Target, a YbaB/EbfC DNA-binding family protein from Actinoplanes: MASEPLLEPGMALERIAAWQEDLGRLATRTRAMSDRLGALRITASDPQRLVELTIDTQGALTDIRFGPGATRHGADTLARAVLATLGDARRQAADRTRRIILESIGPDSAAAREMLSRTAERLGETGVPR

Starting minibinder, 84 residues: MSKEELKKAYIQSVIEVFKQIMKGFVEIGNAELVEILSIDAKEEGIELVKDEVPDVDEEELSKELQKIADEYIEIAKEIDKAAQ

Predicted structure:
Amino acid sequence: MASEPLLEPGMALERIAAWQEDLGRLATRTRAMSDRLGALRITASDPQRLVELTIDTQGALTDIRFGPGATRHGADTLARAVLATLGDARRQAADRTRRIILESIGPDSAAAREMLSRTAERLGETGVPR
Amino acid sequence: MSKEELKKAYIQSVIEVFKQIMKGFVEIGNAELVEILSIDAKEEGIELVKDEVPDVDEEELSKELQKIADEYIEIAKEIDKAAQ
């Protein structure tokens, strides 16, 4: 059979329609994913509960609170606690973002791979690739 | 309709549906996501054309689809700016 690519109008139009439908569903899932990520807040504390802070998935600090015992510590100690807690929050945000992306649009999408890469860059995740 | 006219009509159908797909992506309201999704849409649109028109000028098709994608990405960026 010379299985040359023939323009079969009905079959070709069905393929185009399926393509449009598939990408429409992807866009719908991606919009829902974007809404979930936009609403996501990560709250973290240091082990001594000197500081509690909240970030969004872009890494922006949206709230910070110091515990009742915090004033018994020097400024350097509090600063280190803040930086360590922020690092922890960013790791948690990256993990939650990764899970939401994979749940929403799957691991096999080029879009998912690109988004996971940008998330790692944005939130400072530089783990050694396996 | 000649075979060449059918090929051109098919390519134009894919291009037109690609425009509609990109328009739909803009509704996401996030230009970064529109840009990312356009990569998938363009690659898939090119493969759709190659399946039916194997002798298509793929480079020229890619440039044409990218020009369309860039226009919609720019629209999405303007919408993002207006929302700030």

Two binder helices lie along a largely nonpolar target stripe formed by Ile16, Trp19, Leu23, Leu26 and Ala27. The second also reaches target Ala110 to Arg118. All structures and outcomes are computed rather than measured, with binding judged by how a structure predictor rates each interface. Each variant mutates the template, meaning the best binder so far.

Problem: Binder Ile28 rests against target Ala27 and Arg31, Glu35 grazes target Arg118, and Glu44 meets target Trp19. What do I28T, E35K and E44R do?

Solution: Together they are predicted to be harmless, and the template stays. Arg44 pairs with target Asp22, perhaps offsetting Thr28's looser fit and the repulsion between Lys35 and target Arg118.

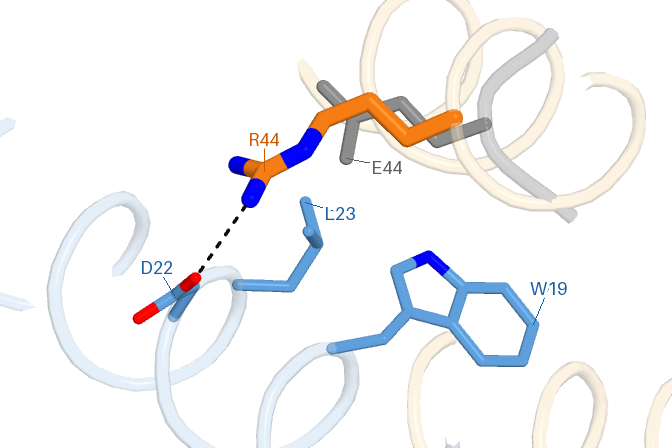
E44R near target Trp19, Asp22 and Leu23, with the old side chain gray, the new one orange and target residues blue. Throughout, dashed lines are the polar contacts of just the one model drawn; the text follows the consensus of the predictions, so the two can differ.

Problem: Binder Leu48, in the second helix, covers target Arg15, Ile16 and Trp19. What follows from L48A?

Solution: Predicted affinity is about the same, so the template stands. Alanine reaches only Arg15, but binder Ala41 gains a backbone hydrogen bond to target Trp19 and contact with Leu23, which may compensate.

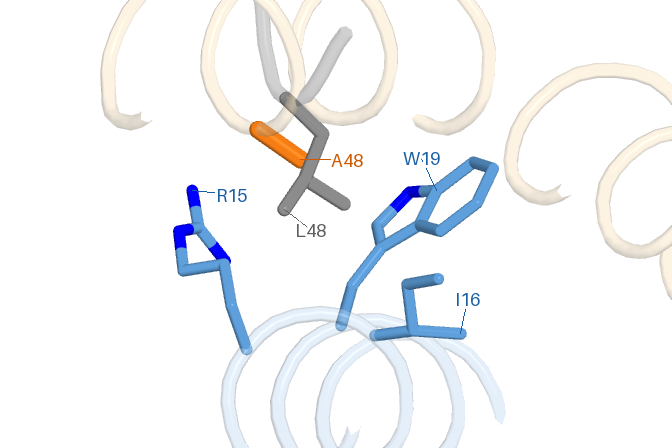
L48A with target Arg15, Ile16 and Trp19.

Problem: Binder Ile21 lies against target Trp19, Gln20 and Leu23, while Glu27 skims target Arg31. How do I21Y, E27W and E44M fare?

Solution: The variant is inferior by the score. Tyr21 hydrogen-bonds to the target Gln20 backbone but leaves Trp19. Trp27 finds no steady partner, and Met44 meets target Trp19, Asp22 and Leu23. Losing isoleucine's fit may matter, though no mutation is isolated.

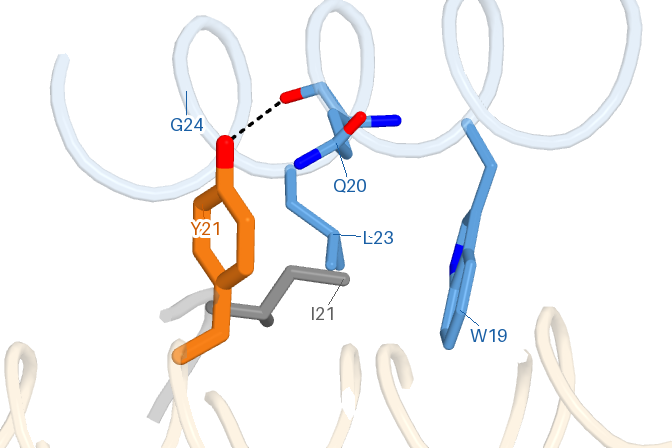
I21Y with target Trp19, Gln20 and Leu23.

Problem: Binder Leu37 contacts target Leu26 and Thr30, Asp40 hydrogen-bonds to the target Ala111 backbone, and Asp51 brushes target Pro5 and Arg15. What about L37P, D40I and D51E?

Solution: Predicted affinity decreases. Glu51 pairs with target Arg15, but Ile40 cannot keep the hydrogen bond and Pro37 makes little contact. Proline may also strain the second helix.

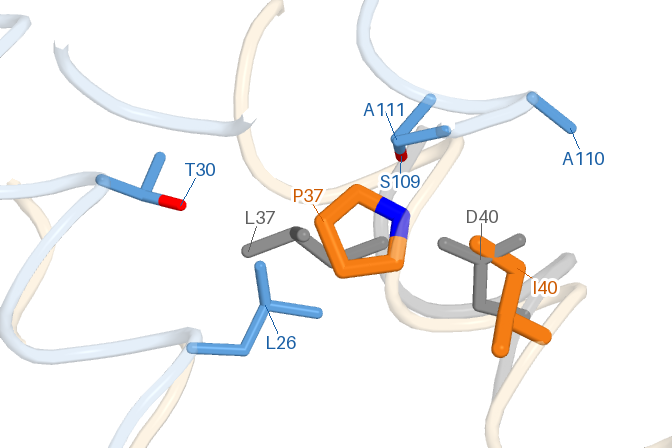
D40I and L37P with target Leu26, Thr30 and Ala111.

Problem: Binder Gly45 lies just within reach of target Trp19. What happens when G45T joins I28Y and E35Q?

Solution: This is expected to be a far weaker binder. Tyr28 makes a backbone hydrogen bond with target Arg31, and Gln35 bonds to target Arg118. Thr45 meets target Trp19 while binder Phe18 loses it, so the added bulk may disturb aromatic packing.

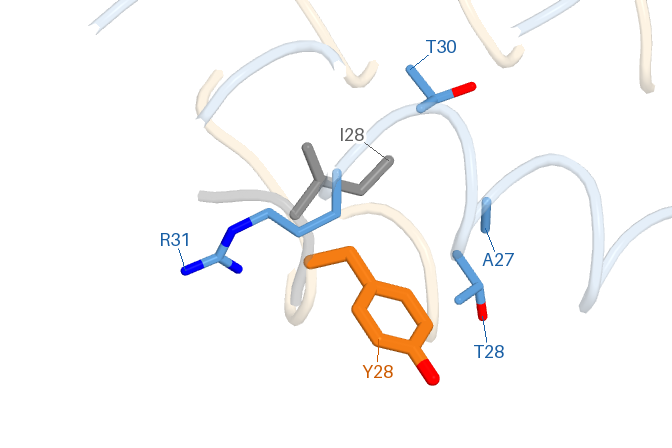
I28Y with target Ala27, Thr30 and Arg31.

Problem: Binder Asp51 sits at the fringe, near target Pro5 and Arg15. What does D51T do?

Solution: It is predicted to be harmless and is not kept. Thr51 has no steady target contact, and there was probably little to lose.

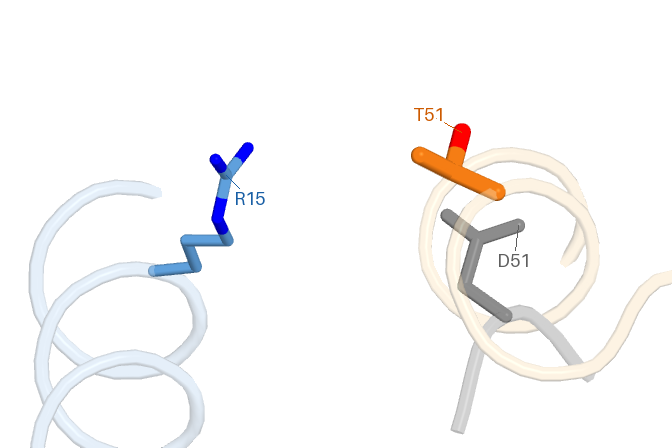
D51T with target Arg15.

Problem: Binder Glu52 touches target Leu7 and forms a salt bridge with Arg15. How does E52L fare?

Solution: Predicted affinity increases, and this becomes the template. Leu52 settles against target Ala12 and Ile16, a nonpolar patch that likely suits leucine better than a carboxylate. Binder Lys3, Leu6 and Tyr10 also gain contacts near the target's amino terminus.

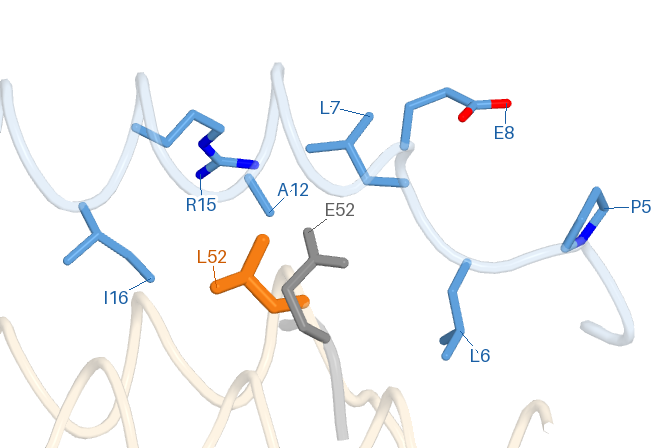
E52L with target Leu7, Ala12, Arg15 and Ile16.

Problem: Binder Val17, in the first helix, sits among target Ile16, Trp19 and Gln20. What comes of V17L?

Solution: It is expected to reduce affinity. Leucine keeps the same neighbors, but binder Glu44 loses the hydrogen bond it makes to target Trp19 in this template. The longer side chain may nudge the helices out of position.

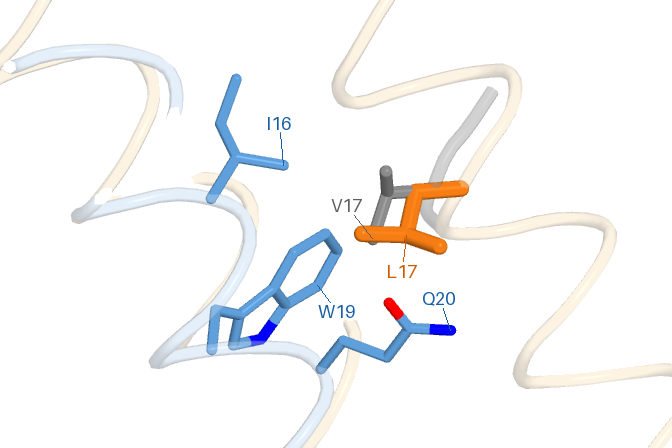
V17L with target Ile16, Trp19 and Gln20.

Problem: Binder Lys7 contacts target Leu6, Glu27 skims target Arg31, and Ala41 grazes target Trp19 and Leu23. What do K7E, E27V and A41K do?

Solution: Predicted affinity decreases sharply. Glu7 and Val27 have no steady partners, and Lys41 only brushes target Trp19 and Leu26. A charge beside that nonpolar stripe may be costly, as may losing the Lys7 contact.

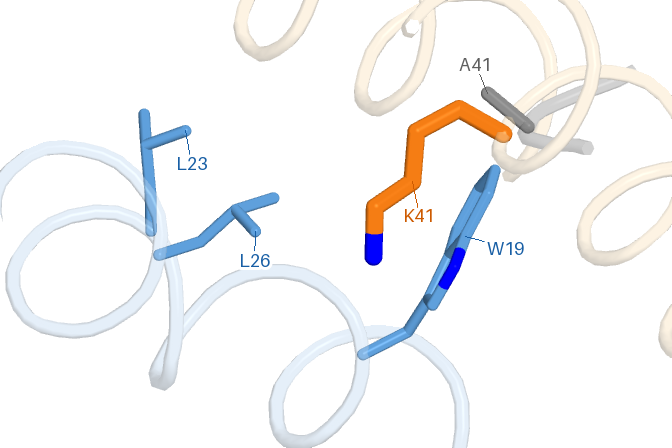
A41K with target Trp19, Leu23 and Leu26.

Problem: Binder Ile36 touches target Ala111, Glu114, Met115 and Arg118, Glu43 has no steady partner, and Glu44 bonds to target Trp19. What about I36V, E43A and E44Q?

Solution: The variant is level by the score, leaving the template in place. Val36 gives up only Arg118, Ala43 remains unengaged and Gln44 keeps the hydrogen bond, so the main interactions seem preserved.

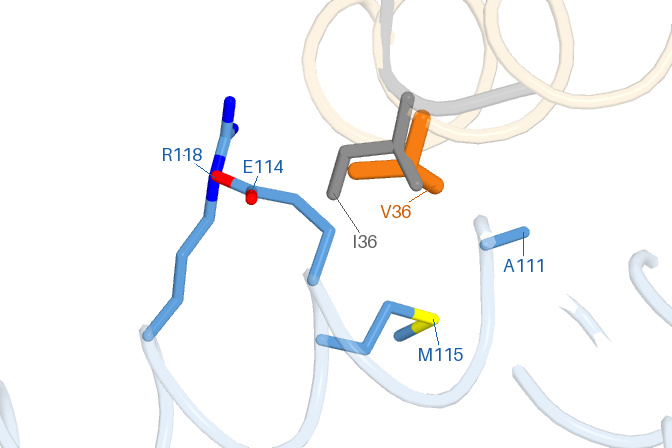
I36V with target Ala111, Glu114, Met115 and Arg118.

Problem: In this template, binder Asp51 forms a salt bridge with target Arg15. What does D51E do?

Solution: Predicted affinity holds steady, and the template is retained. Glutamate makes the same bridge, so the extra length appears to add nothing.

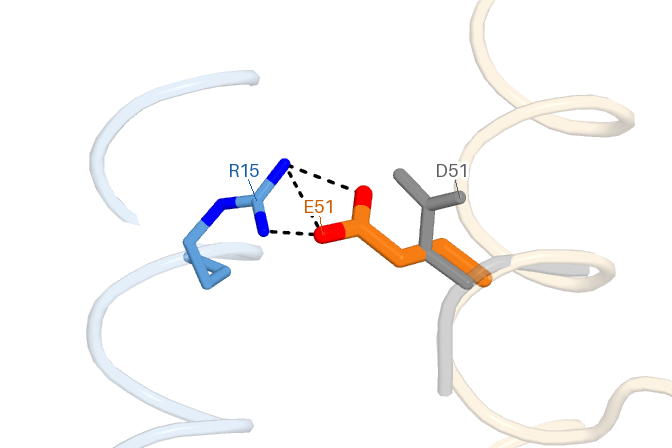
D51E with target Arg15.

Problem: Binder Glu32 pairs with target Arg118 and Arg122, while binder Gln20 and Ile39 lightly touch target Gln20 and Ala110, respectively. How do Q20R, E32D and I39A fare?

Solution: The variant is superior by the score, and all three mutations enter the template. Arg20 remains peripheral, Asp32 loses both salt bridges, and Ala39 has no steady partner. The contacts do not explain the gain.

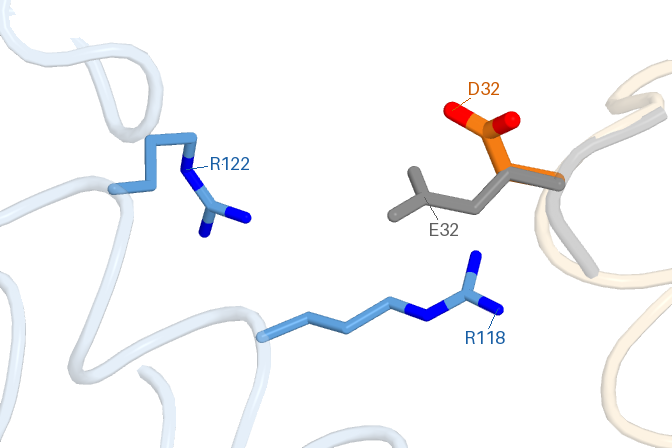
E32D with target Arg118 and Arg122.

Problem: Binder Phe25 meets target Leu23 and Ala27, Ile36 touches the patch around target Met115, and Leu48 covers target Arg15, Ile16 and Trp19. What follows from F25I, I36M and L48T?

Solution: They are predicted to be very harmful. Ile25 loses target Leu23, Met36 loses target Ala111, and Thr48 loses target Trp19 while hydrogen-bonding to Arg15. Thinning the nonpolar packing in several places at once is a plausible cause.

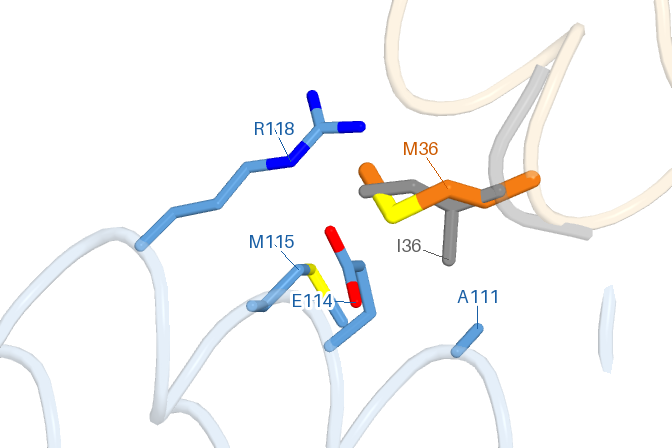
I36M with target Ala111, Glu114, Met115 and Arg118.

Problem: Binder Val14 contacts target Ile16 and Trp19, Glu44 bonds to that tryptophan, and Asp51 pairs with target Arg15. What do V14A, E44T and D51T do?

Solution: They are expected to leave affinity about unchanged, and the template stays. Thr44 keeps the hydrogen bond, while Ala14 and Thr51 retain only faint contact, suggesting that these positions have some slack.

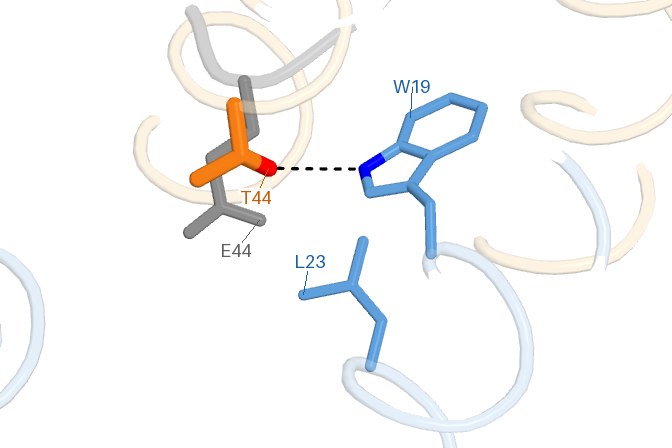
E44T with target Trp19 and Leu23.

Problem: Binder Asp32 grazes target Arg118, Leu33 touches target Thr30, Met33 and Met115, and Asp40 bonds to the target Ala111 backbone. What about D32E, L33F and D40Q?

Solution: This is expected to be a stronger binder and becomes the template. Glu32 regains both salt bridges, Phe33 extends to target Ser34 and Leu37, and Gln40 keeps the bond while adding target Ala110. Fuller packing and charge pairing may both contribute.

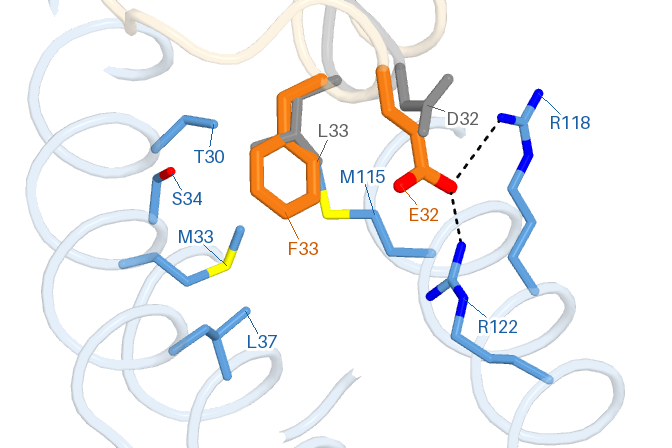
L33F and D32E with target Met33, Ser34, Leu37, Arg118 and Arg122.

Problem: Binder Ile28 now lies against target Ala27, Thr30 and Arg31. How does I28S fare?

Solution: It is predicted to be harmful. Serine reaches only Ala27 and is probably too small and polar to cover this patch.

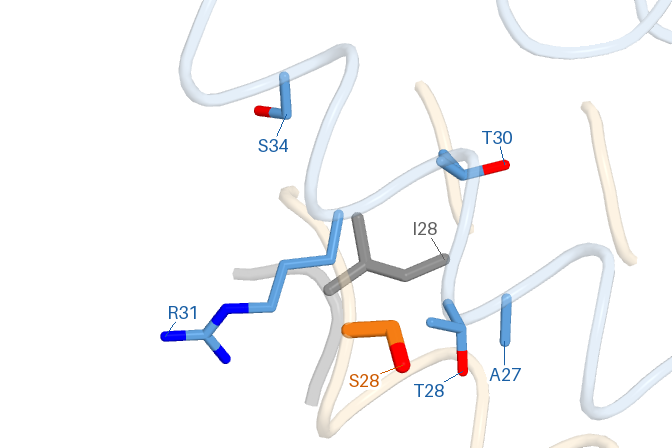
I28S with target Ala27, Thr30 and Arg31.

The best design is far superior to the start by the score. It carries Q20R, L33F, I39A, D40Q and E52L, with position 32 back at glutamate: MSKEELKKAYIQSVIEVFKRIMKGFVEIGNAEFVEILSAQAKEEGIELVKDLVPDVDEEELSKELQKIADEYIEIAKEIDKAAQ

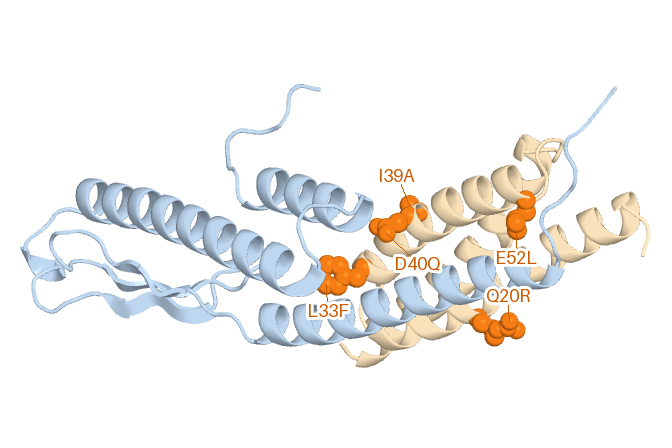
The final complex, with the target pale blue, the binder pale orange and side chains that differ from the start as orange spheres.

The predictions favor a continuous nonpolar face along the target stripe, carried by binder Val17, Phe18, Ile21, Phe25, Ile28 and Leu37. Single mutations support leucine over glutamate at binder position 52, valine over leucine at 17, and isoleucine over serine at 28. Grouped mutations suggest an aromatic ring at 33, a branched nonpolar residue at 36, and a hydrogen-bonding side chain at 40 for the target Ala111 backbone. An acid at 32 complements the target's arginines, though its salt bridges appear dispensable.

Binder positions 14, 44 and 51 are more forgiving, and 48 tolerates alanine. The predictions disfavor combinations that put proline at 37, lysine at 41, added bulk at 45 or tyrosine at 21, or that trim several nonpolar contacts together.